# Changes to a minibinder against ribosomal RNA large subunit methyltransferase H

The target is ribosomal RNA large subunit methyltransferase H from Thermus.

Target sequence: MRLRVVAVGRPRLPYARLGVEEYAGRIGRYAPLEILFVREPGGLLPKAEGYRKVVLDEGGSLFTTAELYRVFRGWEGERVAFLVGGAEGHPQAVRERADLLLALSPLTLQHELALLVLLEQLYRLLTLRAGHPYHRP

Starting binder: GVSSDDVEEFLESFEDKIKEKDPNAFITSIIFEDKKGNVEYIEVYLDTDDEELYEEFSEELKEELKEFLEENQ

Predicted structure:
């Protein structure tokens, strides 16, 4: 599995910058990862061409960890891109191209925090796949 | 400038070279694009359990990436 995360806007908050670096390093021990920060929403879809597209959207599907893990396992051997919108959310064109609309929470999350939550969840799923202790049911 | 697609191609080629010696090795990157879609800043991480391979290829990666970016600016 090869992972790509495409996000609109570089992290401005210091904790978000540190968090991205921390989780990129952790994820990178389990799978190839590329994180791309584009300046405009129009940059999202071109960077997901040829990838399965998981679009983060607060109106998307909600999963437990176990449910998300089962979906994730179905993607073994694939190229998977996670698309994270900016402060204004995603254009409708991006949502329409999604293979999966994913909600991280029924709550609205600030977009830099949503990115961190996504990365932490990717790390959790990868540790579960590897049989390594991180997730505590 | 250098596009993120060009950098991706470079990194995949470099990763393939490393995998000839450690099939479990791979590269992780964080790329920041400018308004034109060119690479403004990049961080790269090589992951391998082979310490000798890591030391050898980490230096080579830095040098070749630097040359690639300079040649294509």
């Amino acid at each position: 599995m090869r992972l790509r995360v495409v996000a609109v806007g570089r992290p401005r908050l210091p904790y978000a910058r540190l968090g991205v670096e921390e989780y990129a390093g952790r994820i990178g021990r389990y799978a190839p990862l590329e994180i791309l920060f584009v300046r405009e929403p129009g940059g999202l879809l071109p960077k997901a061409e040829g990838y399965r597209k998981v679009v983060l959207d607060e109106g998307g599907s909600l999963f437990t960890t176990a449910e998300l893990y089962r979906v994730f396992r179905g993607w073994e051997g694939e190229r998977v891109a996670f698309l994270v919108g900016g402060a204004e959310g995603h254009p409708q064109a991006v949502r329409e191209r999604a293979d999966l609309l994913l909600a991280l929470s029924p709550l609205t999350l600030q977009h830099e925090l949503a990115l961190l939550v996504l990365l932490e969840q990717l790390y959790r799923l990868l540790t579960l796949r590897a049989g390594h202790p991180y997730h505590r049911p | 400038g250098v596009s993120s697609d060009d950098v991706e191609e470079f990194l995949e080629s470099f990763e393939d070279k490393i995998k000839e010696k450690d099939p479990n090795a791979f590269i992780t990157s964080i790329i920041f694009e400018d308004k034109k879609g060119n690479v403004e800043y990049i961080e790269v991480y090589l992951d391998t359990d082979d310490e000798e391979l890591y030391e050898e290829f980490s230096e080579e990666l830095k040098e070749e990436l630097k040359e690639f970016l300079e040649e294509n600016q």

All structures and outcomes here come from a computational model, so they are plausible predictions that no measurement has confirmed.

## 1. D50K

The binder's Asp50 sits in a loop, with no steady target contact. Reversing its charge leaves the modelled interaction about the same. Lysine finds no partner either, and the starting binder remains the parent sequence.

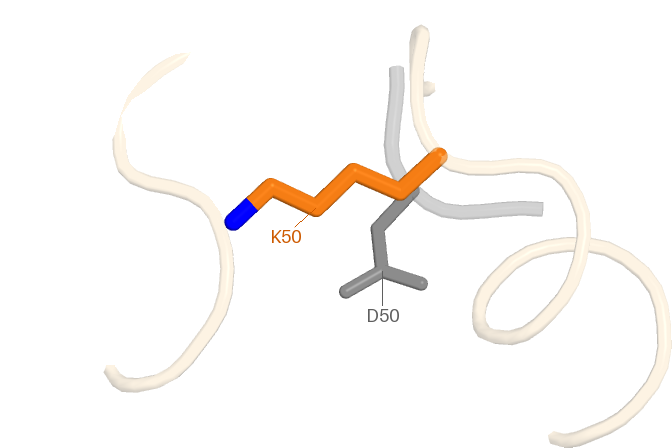
D50K has no target residue near enough to draw; close-ups show the old side chain in gray, the new in orange and target residues in blue. Each close-up shows one of several predicted models, with close polar atoms joined by dashes; the text goes by what most predictions agree on, which may be fewer bonds.

## 2. T28M

Thr28, on the binder's first strand, rests against target Ala24 and Leu33. Methionine is expected to hurt badly and is dropped. The model cannot place this binder with confidence, perhaps because the longer side chain has no room.

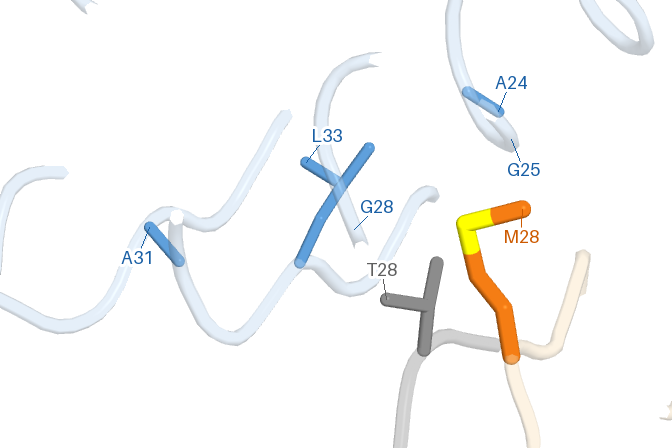
T28M beside target Ala24, Gly25, Gly28, Ala31 and Leu33.

## 3. D49R

The binder's loop residue Asp49 has no lasting contact with the target. With arginine, the modelled interaction gets stronger, and this candidate becomes the parent sequence. The contacts do not explain the gain: the arginine lies near the like-charged target Arg29, and hydrogen bonds to target Tyr51 and Arg39 disappear.

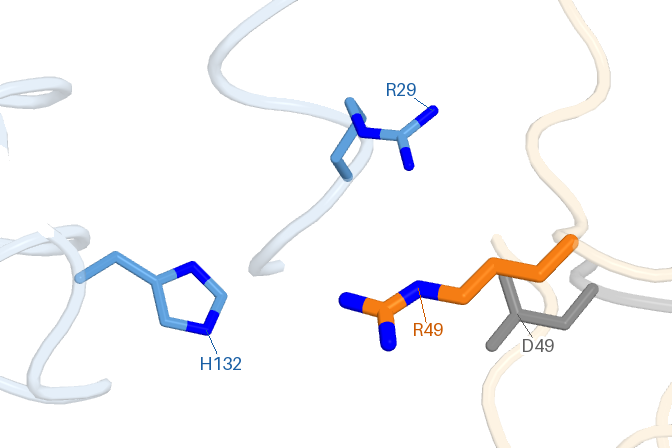
D49R with target Arg29 and His132.

## 4. F26D

Phe26, on the binder's first strand, covers target Arg29, Tyr30, Ala31 and Pro32. Aspartate is expected to hurt, so phenylalanine stays. The new residue reaches only Pro32, suggesting that a short, charged side chain leaves too much of this patch bare.

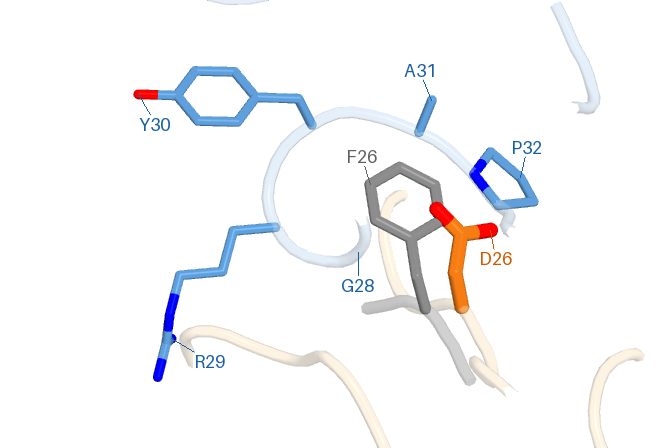
F26D against target Gly28, Arg29, Tyr30, Ala31 and Pro32.

## 5. K35F

In a binder loop, Lys35 leans on target Arg39. Phenylalanine makes little predicted difference and is not kept. It leans on the same arginine, so this contact seems to tolerate quite different chemistry.

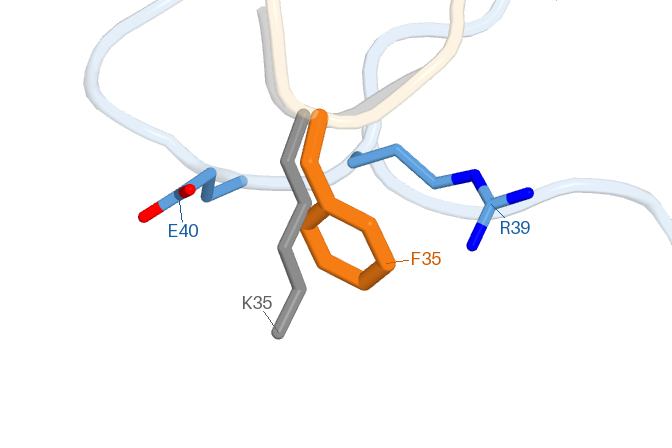
K35F near target Arg39 and Glu40.

## 6. E43K

Glu43, on the binder's second strand, lies near the similarly negative target Glu21. The modelled interaction holds level with lysine, and the parent sequence stands. A salt bridge replaces the like-charge pairing, but solvent-exposed bridges often contribute little, which may apply here.

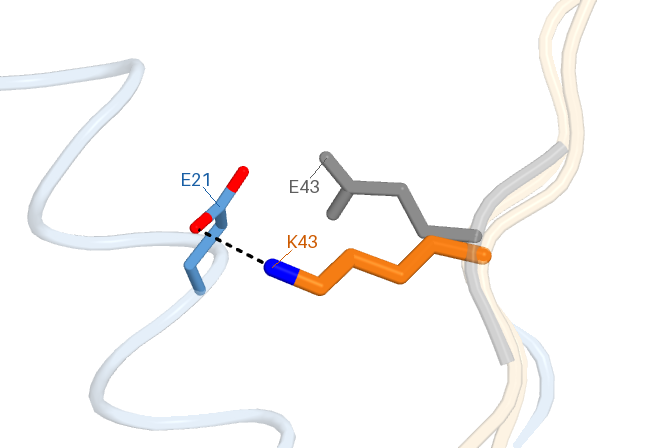
E43K opposite target Glu21.

## 7. Y41W

Tyr41, also on the binder's second strand, makes no steady target contact. The modelled interaction gets much weaker with tryptophan, which is rejected. The larger ring only grazes target Arg10, and the contacts offer no clear reason for the loss.

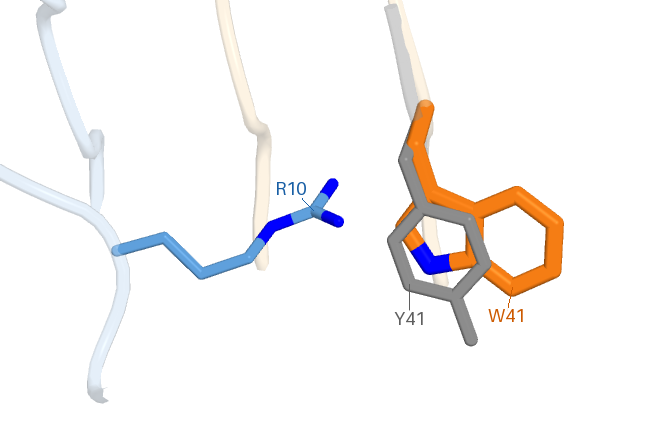
Y41W near target Arg10.

## 8. I30L

From the binder's first strand, Ile30 nestles among target Glu21, Ala24, Ile35 and Phe37. Leucine is expected to hurt greatly, and isoleucine stays. No reliable bound arrangement emerges. Since the two are the same size, shape probably matters: isoleucine branches nearer the backbone, which favors strands and may fit this site better.

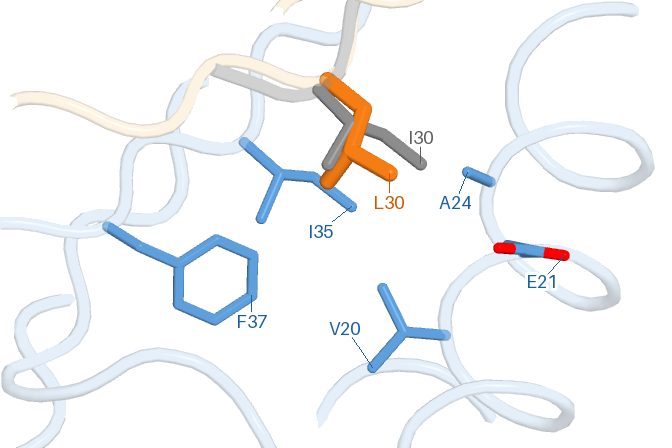
I30L among target Val20, Glu21, Ala24, Ile35 and Phe37.

## 9. T28A

This change shortens the binder's Thr28, which touches target Ala24 and Leu33. It is expected to help and enters the parent sequence. Alanine touches only Leu33, but binder Ile27 gains a backbone hydrogen bond to that residue, and binder Glu8 engages target Tyr51 and Arg79. Given the methionine result, a small side chain probably lets the strand settle closer.

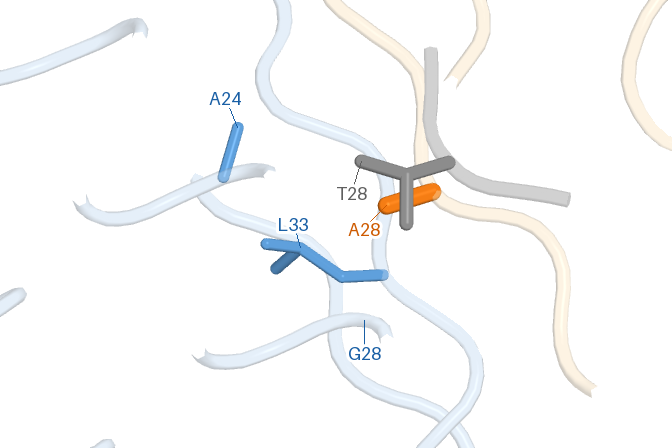
T28A beside target Ala24, Gly28 and Leu33.

## 10. F32E

Phe32, on the binder's first strand, lies against target Arg10, Pro11 and Phe37. Glutamate makes the modelled interaction weaker and is discarded. It forms a salt bridge with Arg10, but binder Glu40 loses its own, and the Pro11 contact goes. The likely net effect is less nonpolar cover with no added charge pairing.

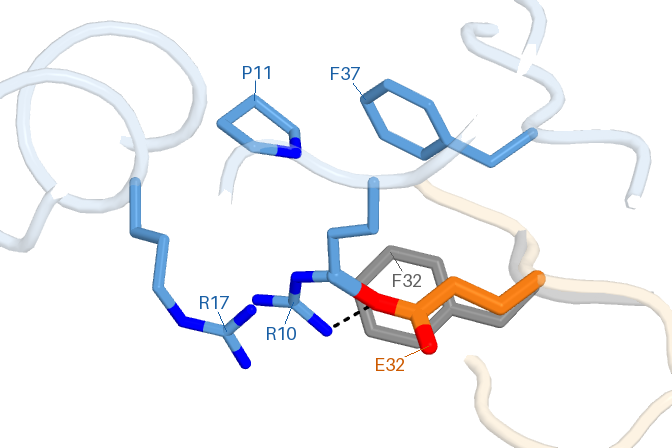
F32E with target Arg10, Pro11, Arg17 and Phe37.

## 11. D5Q and E33D

Asp5, in the binder's first helix, forms a salt bridge with target Arg4. Glu33, on its first strand, pairs with target Lys47 and hydrogen-bonds through backbone atoms with target Arg10, Phe37 and Arg39. Together the changes are expected to hurt severely, and neither is kept. The binder's placement becomes uncertain. Lost charge at position 5 or shorter reach at 33 could be responsible, but this candidate cannot separate them.

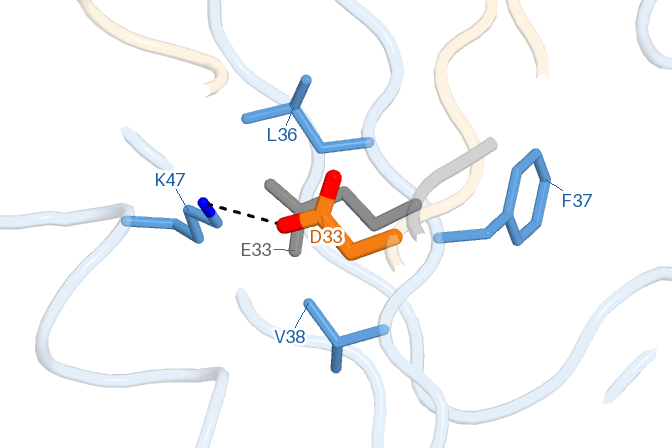
E33D with target Leu36, Phe37, Val38 and Lys47.

## 12. A28V

The binder's Ala28 touches target Leu33. With valine the modelled interaction gets weaker, so alanine remains. Valine also reaches target Ala24, but binder Ile30 loses target Val20 and Glu21, and binder Tyr45 loses Ala24. Extra bulk here seems to push neighboring binder residues off the target helix.

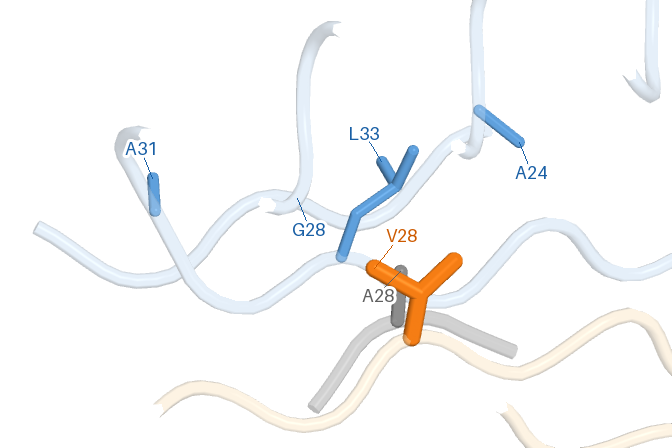
A28V beside target Ala24, Gly28, Ala31 and Leu33.

## 13. I42L

Ile42, on the binder's second strand, has no regular target partner. Leucine is expected to be roughly neutral, and the parent sequence is unchanged. It too makes no steady contact, while elsewhere a salt bridge forms with target Lys47 and another with target Arg29 is lost.

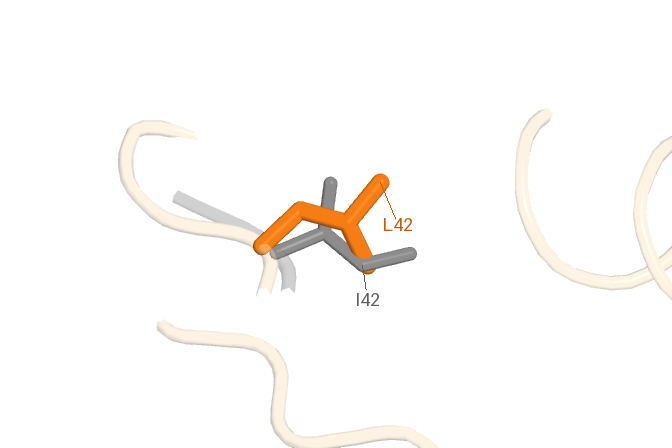
I42L, with no target residue close enough to draw.

## 14. S29F and I31S

These first-strand binder residues pair backbone to backbone with the target: Ser29 with Leu33 and Ile35, and Ile31 with Ile35 and Phe37. Ile31 also rests on target Leu36. The modelled interaction gets far weaker, and both changes are dropped. No dependable complex is predicted. A bulky ring could obstruct the pairing, or serine could give up needed packing; their separate effects are unknown.

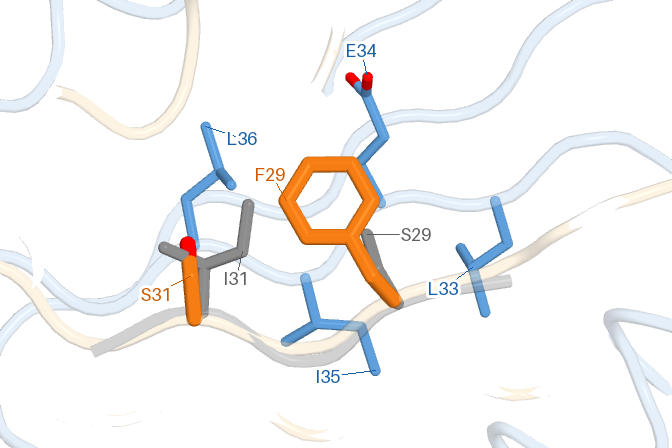
S29F and I31S along target Leu33, Glu34, Ile35 and Leu36.

## 15. E8S

Glu8, in the binder's first helix, forms salt bridges with target Arg4 and Arg79 and hydrogen-bonds to target Tyr51, but presses against the negative target Glu34. Serine is expected to help and joins the parent sequence. It hydrogen-bonds to both Arg4 and Glu34, while binder Asp5 gains a salt bridge with target Lys47. Relieving the repulsion may outweigh the bridges lost.

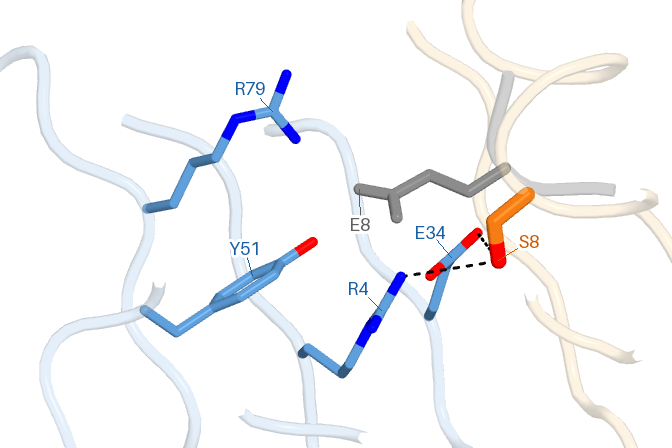
E8S among target Arg4, Glu34, Tyr51 and Arg79.

## 16. F26L and E43K

The binder's Phe26 covers target Arg29 through Pro32, and its Glu43 faces target Glu21. With both changes the modelled interaction gets stronger, giving a new parent sequence. Leucine keeps the patch covered and adds target Gly28, lysine bridges to Glu21, and binder Tyr45 hydrogen-bonds to that glutamate's backbone. E43K alone was neutral in an earlier parent sequence, which hints at leucine's fit, but F26L is not tested alone and the two may cooperate.

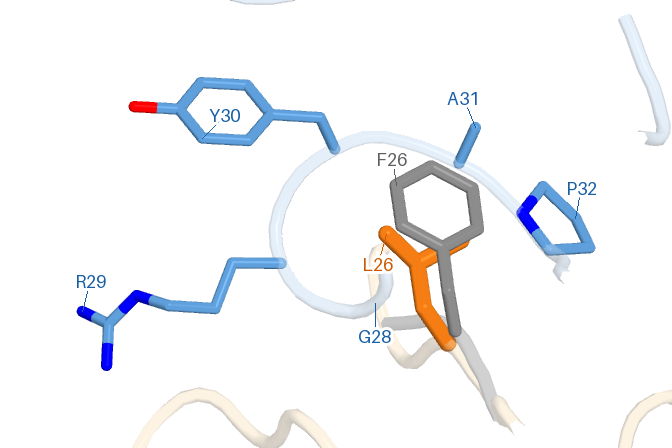
F26L against target Gly28, Arg29, Tyr30, Ala31 and Pro32.

## 17. D34E

The binder's loop residue Asp34 only brushes target Arg10 and Arg39. Glutamate is expected to hurt greatly and is not adopted. The binder shifts, and Glu34 bonds with the backbone of target Phe37 and with target Lys47, as binder Glu33 does in the parent sequence. Binder Ser8 loses target Arg4, and binder Glu12 loses target Arg2 and Arg79. The strand may have slipped out of register, displacing the helix.

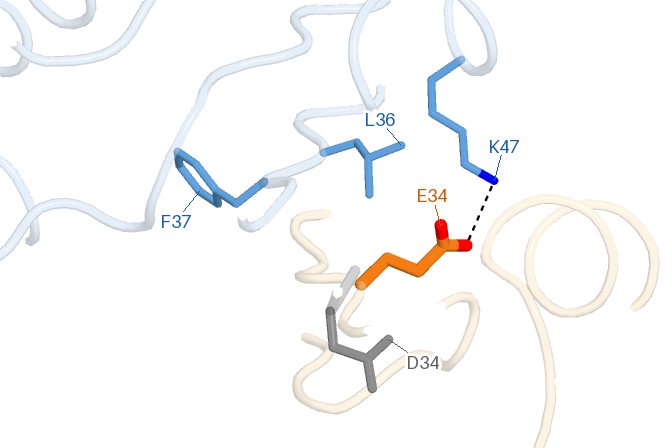
D34E with target Leu36, Phe37 and Lys47, the old binder overlaid on the new pose.

## What this target wants from a binder

The best design comes from candidate 16 and carries E8S, F26L, T28A, E43K and D49R. Its interface is modelled with confidence, and its predicted interaction is much stronger than the starting binder's.

Final binder: GVSSDDVSEFLESFEDKIKEKDPNALIASIIFEDKKGNVEYIKVYLDTRDEELYEEFSEELKEELKEFLEENQ

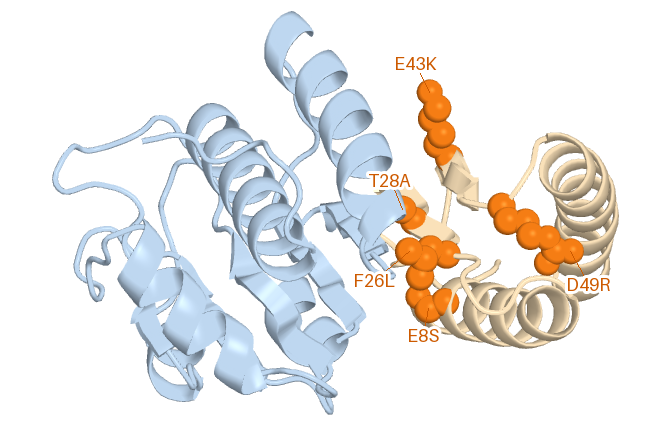
The final complex, with the target pale blue, the binder pale orange and side chains that differ from the start as orange spheres.

The predictions favor a binder strand whose residues 27, 29, 31 and 33 pair with the target backbone from Leu33 to Phe37. Along that strand, they favor a sizeable nonpolar residue at 26, a small alanine at 28, isoleucine at 30 and phenylalanine rather than glutamate at 32.

Polar contacts surround this core. Small, neutral serine at binder position 8 suits the mixed charges of target Arg4 and Glu34. Binder Asp5 and Glu33 meet target Lys47, binder Glu12 and Glu15 meet target Arg79 and Arg2 respectively, and binder Glu40 meets target Arg10. Binder Lys43 and Tyr45 engage target Glu21. Arginine at binder position 49 is favored for unclear reasons, while positions 35, 42 and 50 tolerate the changes tried.

The predictions argue against bulk at binder position 28, leucine at 30, acids at 26 or 32, glutamate at 34 and tryptophan at 41, and against the pairs S29F with I31S and D5Q with E33D. Preserving the fit of the paired strand appears to matter more than adding a salt bridge.